Target, ATPase P from the Terrabacteria group (possibly a single domain): MIIEIPGYKTLDLDYLVLDYNGTIAVDGLIPPAIKERLLLLGDSFKIYVLTADTHGTAAAMCDGLPLEIMTFPSGSAMDEKLRILSSLGAKHCIAIGNGRNDVPMCQAAALSIAVMGTEGAYGKLLSECDVCTTSIADALDLLMLPKRLVATLRG

Starting design, a 67-residue minibinder: SSFSEEDRRIIRELIREFLKELAKSGSHSSADREEALARFLKRKDPKQARLLYNFLFGHDGSAARSQ

This is the structural model for those sequences.
Amino acid sequence: MIIEIPGYKTLDLDYLVLDYNGTIAVDGLIPPAIKERLLLLGDSFKIYVLTADTHGTAAAMCDGLPLEIMTFPSGSAMDEKLRILSSLGAKHCIAIGNGRNDVPMCQAAALSIAVMGTEGAYGKLLSECDVCTTSIADALDLLMLPKRLVATLRG
Amino acid sequence: SSFSEEDRRIIRELIREFLKELAKSGSHSSADREEALARFLKRKDPKQARLLYNFLFGHDGSAARSQ
């Protein structure tokens, strides 16, 4: 998906990279309204969900969704999130997160969105991202309705 | 995955239809959305209704039963 943002960037986006806990999941559960959006966004992006969860809880929650779950050791989340995003080609990635360990991948991504949702957000992440929203639904809707994104970021 | 490619195709079309109907009704609270979904599912073929319900909510049932 190519998005031209006057005075800001021209984006050439292929990959949607999502933090799990605190971003798409609240208390470990993905709301139905978020599952609906992710299913539809799979038509436009290759979607990756990043989690330290190796017990299959995230996999069960994501059953039927057009996405790939990428796991990593819990003690190395910050470095692993950046490594995974960089392996896809950071300049073609959207990164969405809420936590301190999301900062490096959000700094590297072509487009970054901080979600100040129910589980909160690391305050300094907001200054590292292109956009912040108060819900994950609003963040995903920037991608489903890209005129909102352009209006927010244009000069 | 518990869902085939055909299942995902059906679910996608049902979701598009539901969201289109929901948009015509304007903004809704969480409770209004649940009621709208229930009415939508009642109008659908029982197999399609179960398929969509299991996609949106099935993890809750599976988690509860395995505990």

The site is a helical face of the target where nonpolar P32, L39 and L40 lie among charged K35, E36 and D43, next to a loop holding D63, G64 and L65. The binder meets it mainly with its N-terminal loop and helices 1 and 3. Structures and binding effects alike are a model's predictions, plausible but never measured.

Trial 1 changes the binder's R to K at position 8, I to V at position 15 and A to L at position 38. In helix 1, R8 rests against target G64, and I15 against E36 and L40. A38, in helix 2, has no lasting target contact. The set is expected to enhance affinity and becomes the incumbent. V15 touches E36, L39 and L40, while K8 only grazes G64 and L38 stays off the target. Binder L19 gains contact with E36, and I11 largely loses target L39. The smaller valine may let helix 1 settle differently, but no mutation can be credited alone.

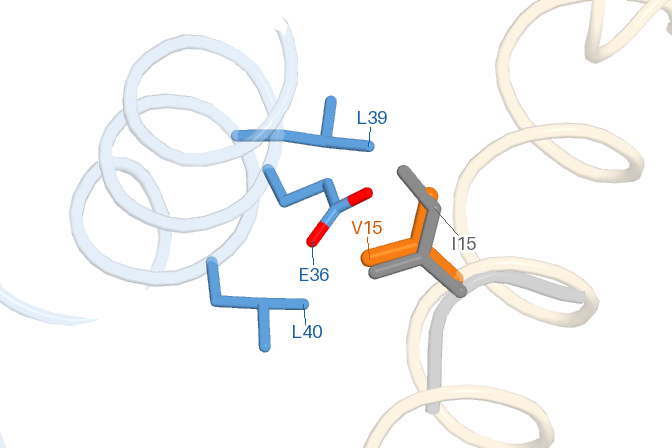
I to V at position 15 with target E36, L39 and L40; in close-ups the old side chain is gray, the new one orange and target residues blue. Dashes in these pictures mark polar contacts in a single prediction; the text counts only contacts that most of the models share.

Trial 2 is R to Y at position 33, in helix 2. R33 touches target A33 and forms a salt bridge with E36. Predicted binding is about unchanged, and the incumbent stays. Y33 lies against P32, A33 and E36 and hydrogen bonds to E36, which perhaps offsets the lost charge pair.

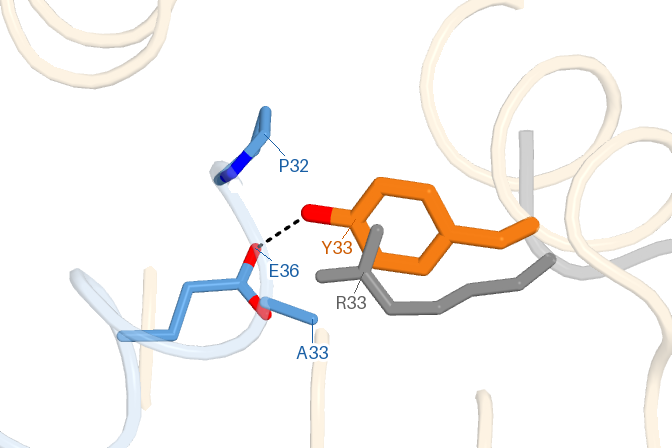
R to Y at position 33 with target P32, A33 and E36.

Trial 3 combines R to L at position 12, F to S at position 18 and F to Y at position 55. R12 touches target L39 and pairs with D43, and F18 leans on E36. F55, in helix 3, sits among K35, L39, G64 and L65, with a backbone hydrogen bond to K35. The combination is predicted to impair binding severely, and the model cannot place the binder reliably. The lost salt bridge, the lost ring at 18 or a hydroxyl in the largely nonpolar surroundings of 55 could each be responsible.

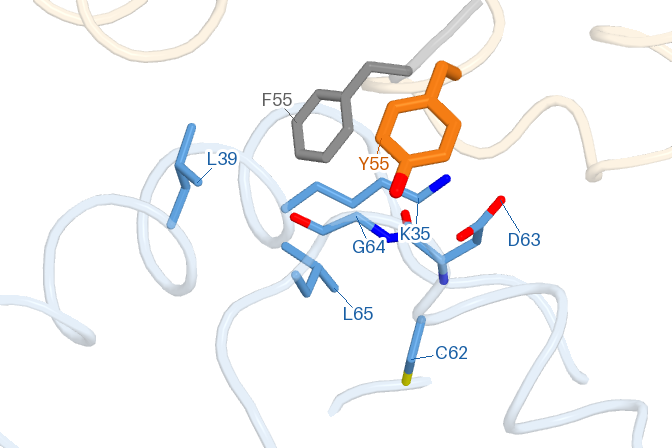
F to Y at position 55, overlaid on the earlier pose, with target K35, L39 and C62 through L65.

Trial 4 makes K to S at position 8, I to V at position 11 and F to N at position 55. K8 and I11 just brush target G64 and L39, respectively, while F55 spans K35, L39, G64 and L65. A large reduction in affinity is expected, with no dependable binding geometry. Replacing the ring with a small polar amide is a likely cause, though it is not isolated.

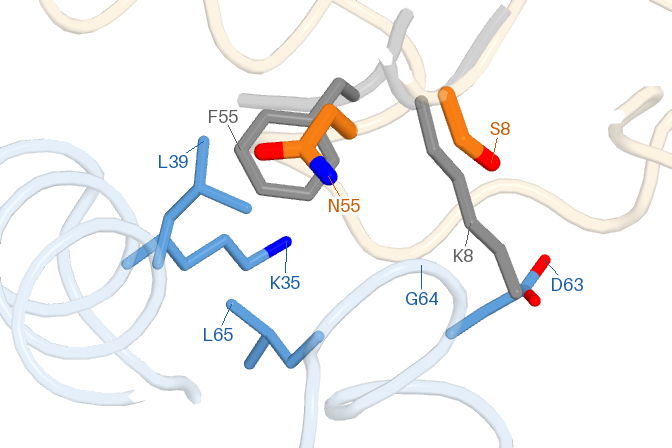
F to N at position 55 and K to S at position 8, overlaid on the earlier pose, with target K35, L39, D63, G64 and L65.

Trial 5 is I to W at position 11, where the isoleucine makes only glancing contact with target L39. This one mutation is predicted to impair binding greatly and leaves the binder's placement uncertain. There is probably too little room for an indole, either against the target or within the binder.

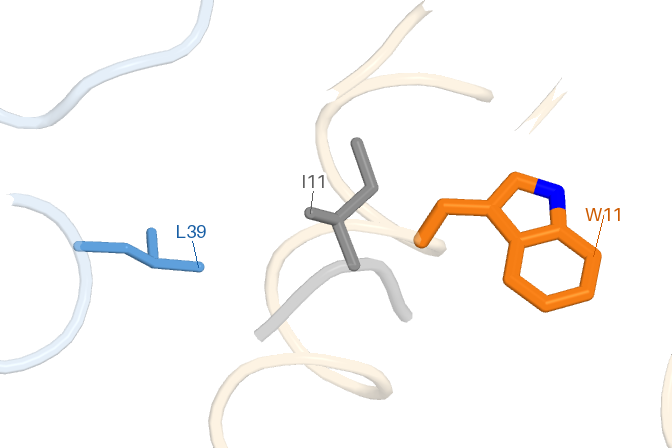
I to W at position 11 with target L39.

Trial 6 brings S to N at position 2, F to N at position 3, V to N at position 15 and L to I at position 56. S2 hydrogen bonds to target D63 through backbone and side chain, and F3 covers D63 and G64. V15 meets E36, L39 and L40, and L56, in helix 3, meets P32 and E36. Together they are expected to reduce affinity sharply, and no convincing complex emerges. Two nonpolar contacts turn polar and a third changes shape, so the cause cannot be singled out.

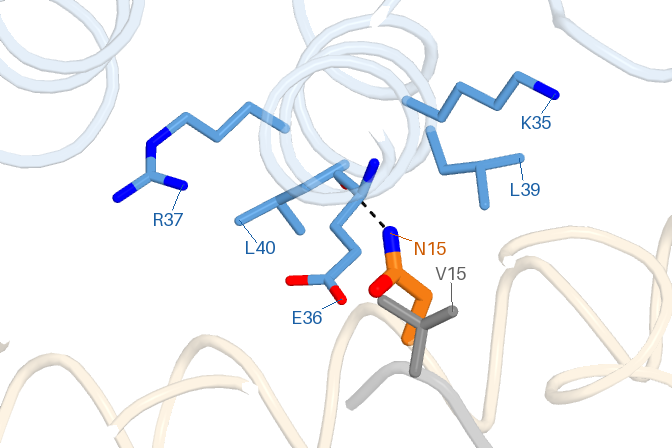
V to N at position 15 with target K35, E36, R37, L39 and L40.

Trial 7 is R to M at position 65, in the binder's C-terminal tail, which makes no persistent contact here. Expected affinity is essentially the same, so the incumbent is kept. M65 also stays clear of the target, which likely explains the indifference.

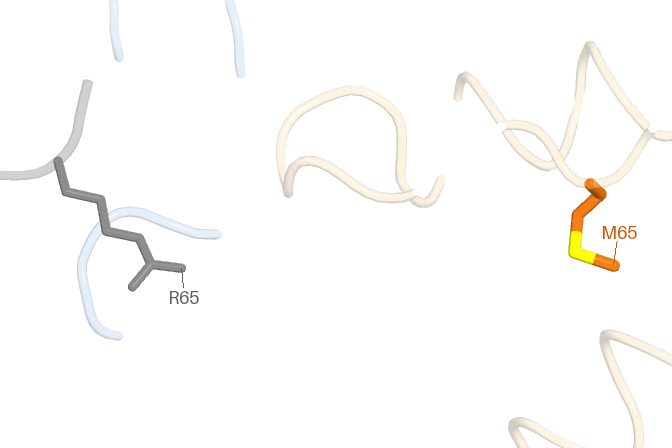
R to M at position 65, the old binder overlaid on the new pose, with no target residue near enough to draw.

Trial 8 is I to L at position 11, again at the edge of target L39. It is predicted to improve binding and becomes the incumbent. L11 touches L39 just as lightly, so contacts do not explain the gain. Leucine's greater preference for helices may steady helix 1.

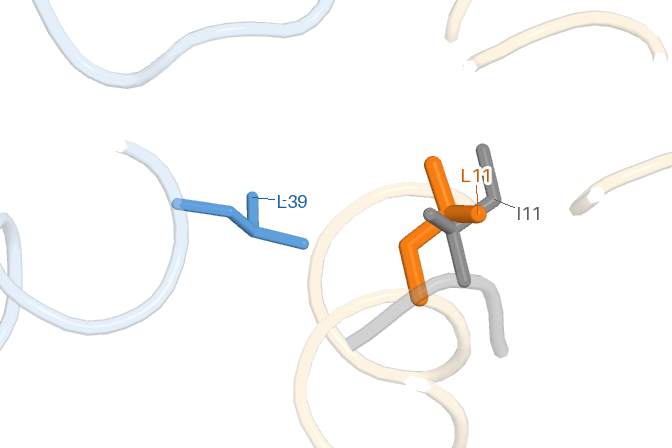
I to L at position 11 with target L39.

Trial 9 changes K to E at position 8, V to Y at position 15, L to F at position 56 and F to R at position 57. K8 now rests on target G64, V15 on E36, L39 and L40, L56 on P32 and E36, and F57 on P32. Binding is predicted to be heavily impaired, with no trustworthy arrangement of the chains. Rings at 15 and 56 may crowd the interface, and the new charges may suit it poorly.

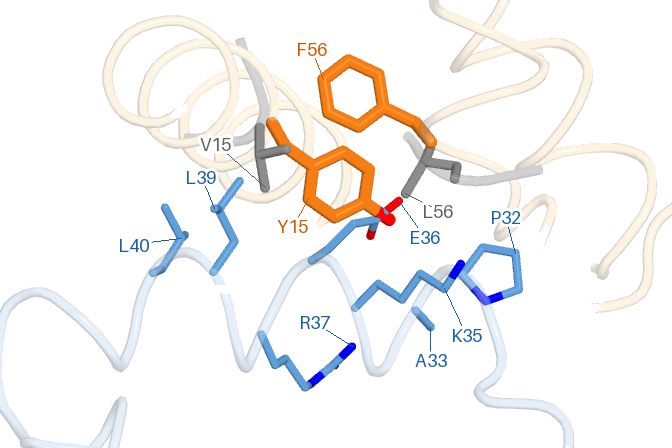
V to Y at position 15 and L to F at position 56, overlaid on the earlier pose, with target P32, A33, K35, E36, R37, L39 and L40.

Trial 10 tries V to A at position 15, F to Y at position 57 and H to P at position 59. V15 contacts target E36, L39 and L40, and F57 contacts P32. H59, just past helix 3, touches M61 and hydrogen bonds to K35. These mutations are expected to reduce affinity. A15 only skims E36 and L39, Y57 keeps P32, and P59 lies against A60 and M61 without the hydrogen bond. Thinner packing at 15 and the lost bond are both plausible costs.

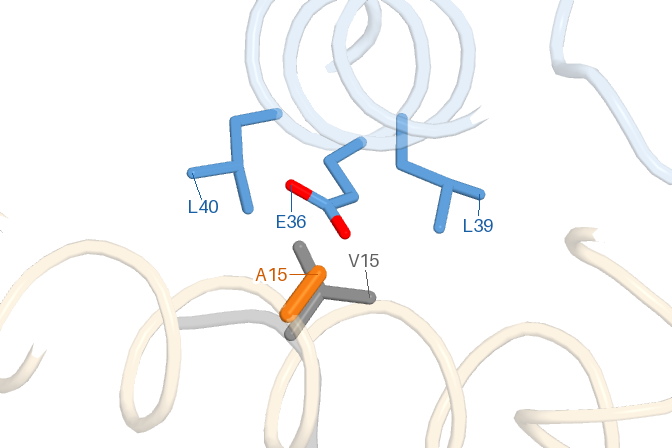
V to A at position 15 with target E36, L39 and L40.

Trial 11 makes S to N at position 1, S to K at position 2 and F to R at position 18. Both serines hydrogen bond to target D63, and F18 lies against E36. The prediction is impaired binding. N1 scarcely reaches D63, and K2 keeps only the backbone bond. R18 forms a salt bridge with E36, while binder R33 loses its own and leaves A33. The new charge pair thus seems merely to replace an old one as the hold on D63 loosens.

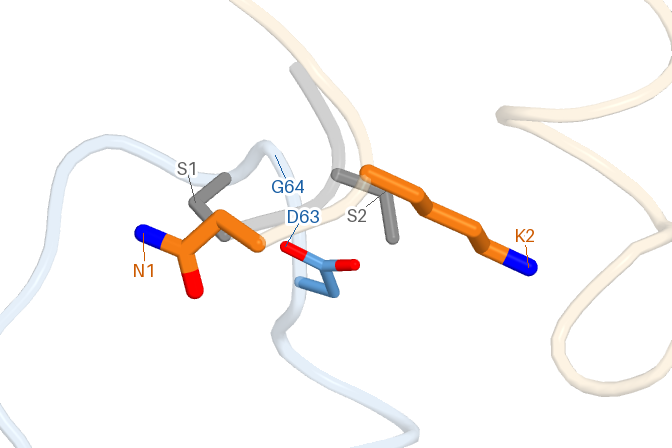
S to K at position 2 and S to N at position 1 with target D63 and G64.

Trial 12 joins R to E at position 16, R to V at position 33 and F to P at position 57. R16 touches target L40 and pairs with D43. R33 touches A33 and pairs with E36, close to the like charge of R37, and F57 covers P32. Affinity is expected to fall steeply, and the model finds no clear way to dock the binder. E16 would probably repel D43, and proline may distort the end of helix 3.

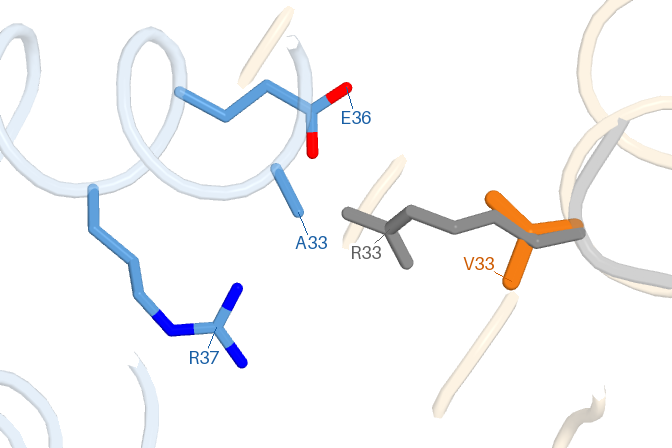
R to V at position 33, overlaid on the earlier pose, with target A33, E36 and R37.

Trial 13 is L to I at position 56 alone, where leucine sits against target P32 and E36. It is predicted to impair binding drastically, with the complex left unresolved. The two residues are the same size, so shape probably matters: isoleucine branches next to the backbone and may fit neither the surface nor the helix. This mutation could by itself account for trial 6.

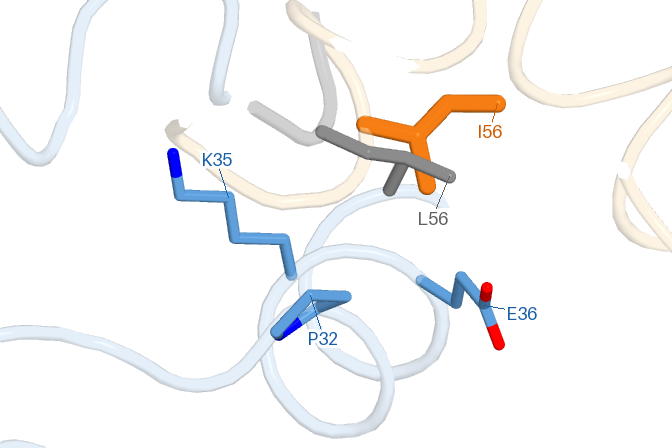
L to I at position 56, overlaid on the earlier pose, with target P32, K35 and E36.

Trial 14 changes R to M at position 12, V to A at position 15, R to Q at position 16 and R to W at position 33. R12 and R16 pair with target D43 and touch L39 and L40, respectively. V15 meets E36, L39 and L40, and R33 touches A33 and pairs with E36. The expected reduction in affinity is large, and no reliable placement results. Since tyrosine is tolerated at 33, suspicion falls more on the lost D43 pairing and the shortened side chain at 15, though tryptophan's bulk may contribute.

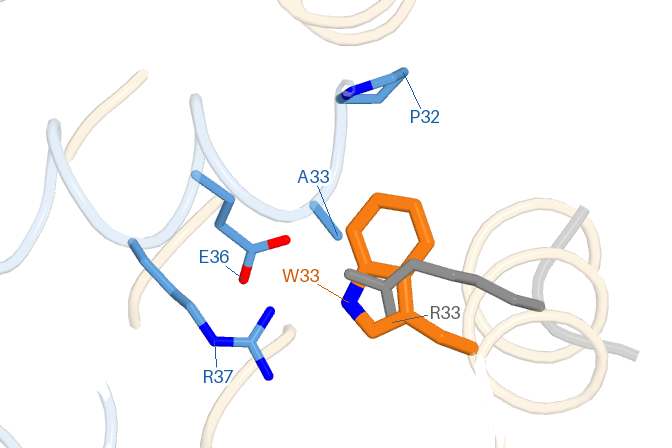
R to W at position 33 with target P32, A33, E36 and R37.

Trial 15 is L to V at position 56, the contact with target P32 and E36. A severe impairment of binding is predicted, and the binder's position is again uncertain. Valine shares isoleucine's early branch and is shorter, which supports a need for leucine's shape.

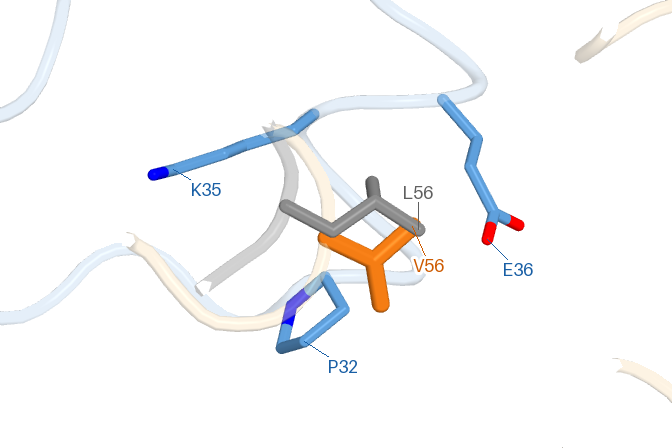
L to V at position 56, overlaid on the earlier pose, with target P32, K35 and E36.

Trial 16 makes S to R at position 2, F to H at position 18, L to A at position 22 and Q to D at position 48. S2 hydrogen bonds to target D63 and F18 leans on E36, while L22 and Q48 have no regular target contact. This set is expected to enhance affinity and becomes the incumbent. R2 keeps the backbone bond to D63 and adds a salt bridge, which K2 did not form in trial 11. H18 hydrogen bonds to E36, and A22 and D48 remain off the target. Binder L19 gains R37, while R33 lets go of A33 and E36. The new polar contacts are a plausible source of the gain, though neither is tested alone.

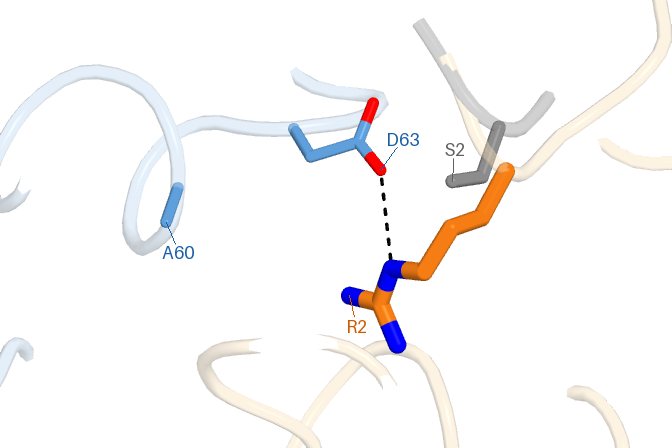
S to R at position 2 with target A60 and D63.

The best design carries the mutations of trials 1, 8 and 16. It is predicted to bind far better than the start, with a confidently modelled interface.

Final design: SRFSEEDKRILRELVREHLKEAAKSGSHSSADREEALLRFLKRKDPKDARLLYNFLFGHDGSAARSQ

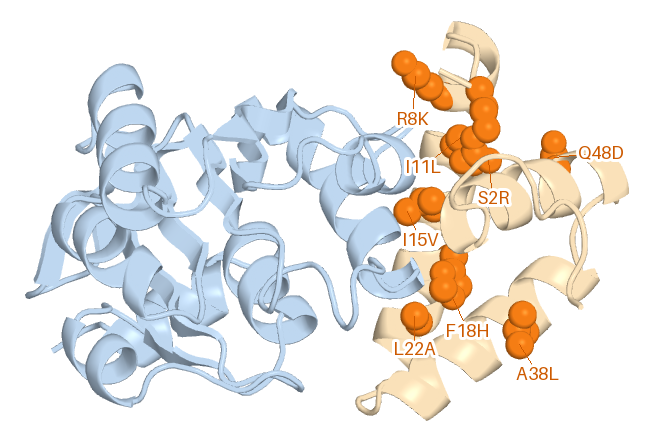
The final complex, target in pale blue and binder in pale orange, with side chains that differ from the start as orange spheres.

For this target, the predictions favor a compact nonpolar center with polar partners for the surrounding acids. In the binder's helix 3, that means F55 against K35, L39, G64 and L65, leucine specifically at 56 against P32 and E36, and an aromatic ring at 57 on P32. In helix 1 they favor valine at 15 over L39 and L40, leucine at 11, and arginines at 12 and 16, which end up touching L39 and pairing with D43, respectively. Target D63 is served by S1, R2 and F3, and E36 by a hydrogen bond from H18 and contact with L19. Binder positions 33 and 65 appear more forgiving.

The clearest things to avoid, by prediction, are isoleucine or valine at 56 and tryptophan at 11. Replacing F55, removing the arginines near D43, or making position 15 tiny, polar or aromatic also looks unfavorable, although those changes were only tried alongside others.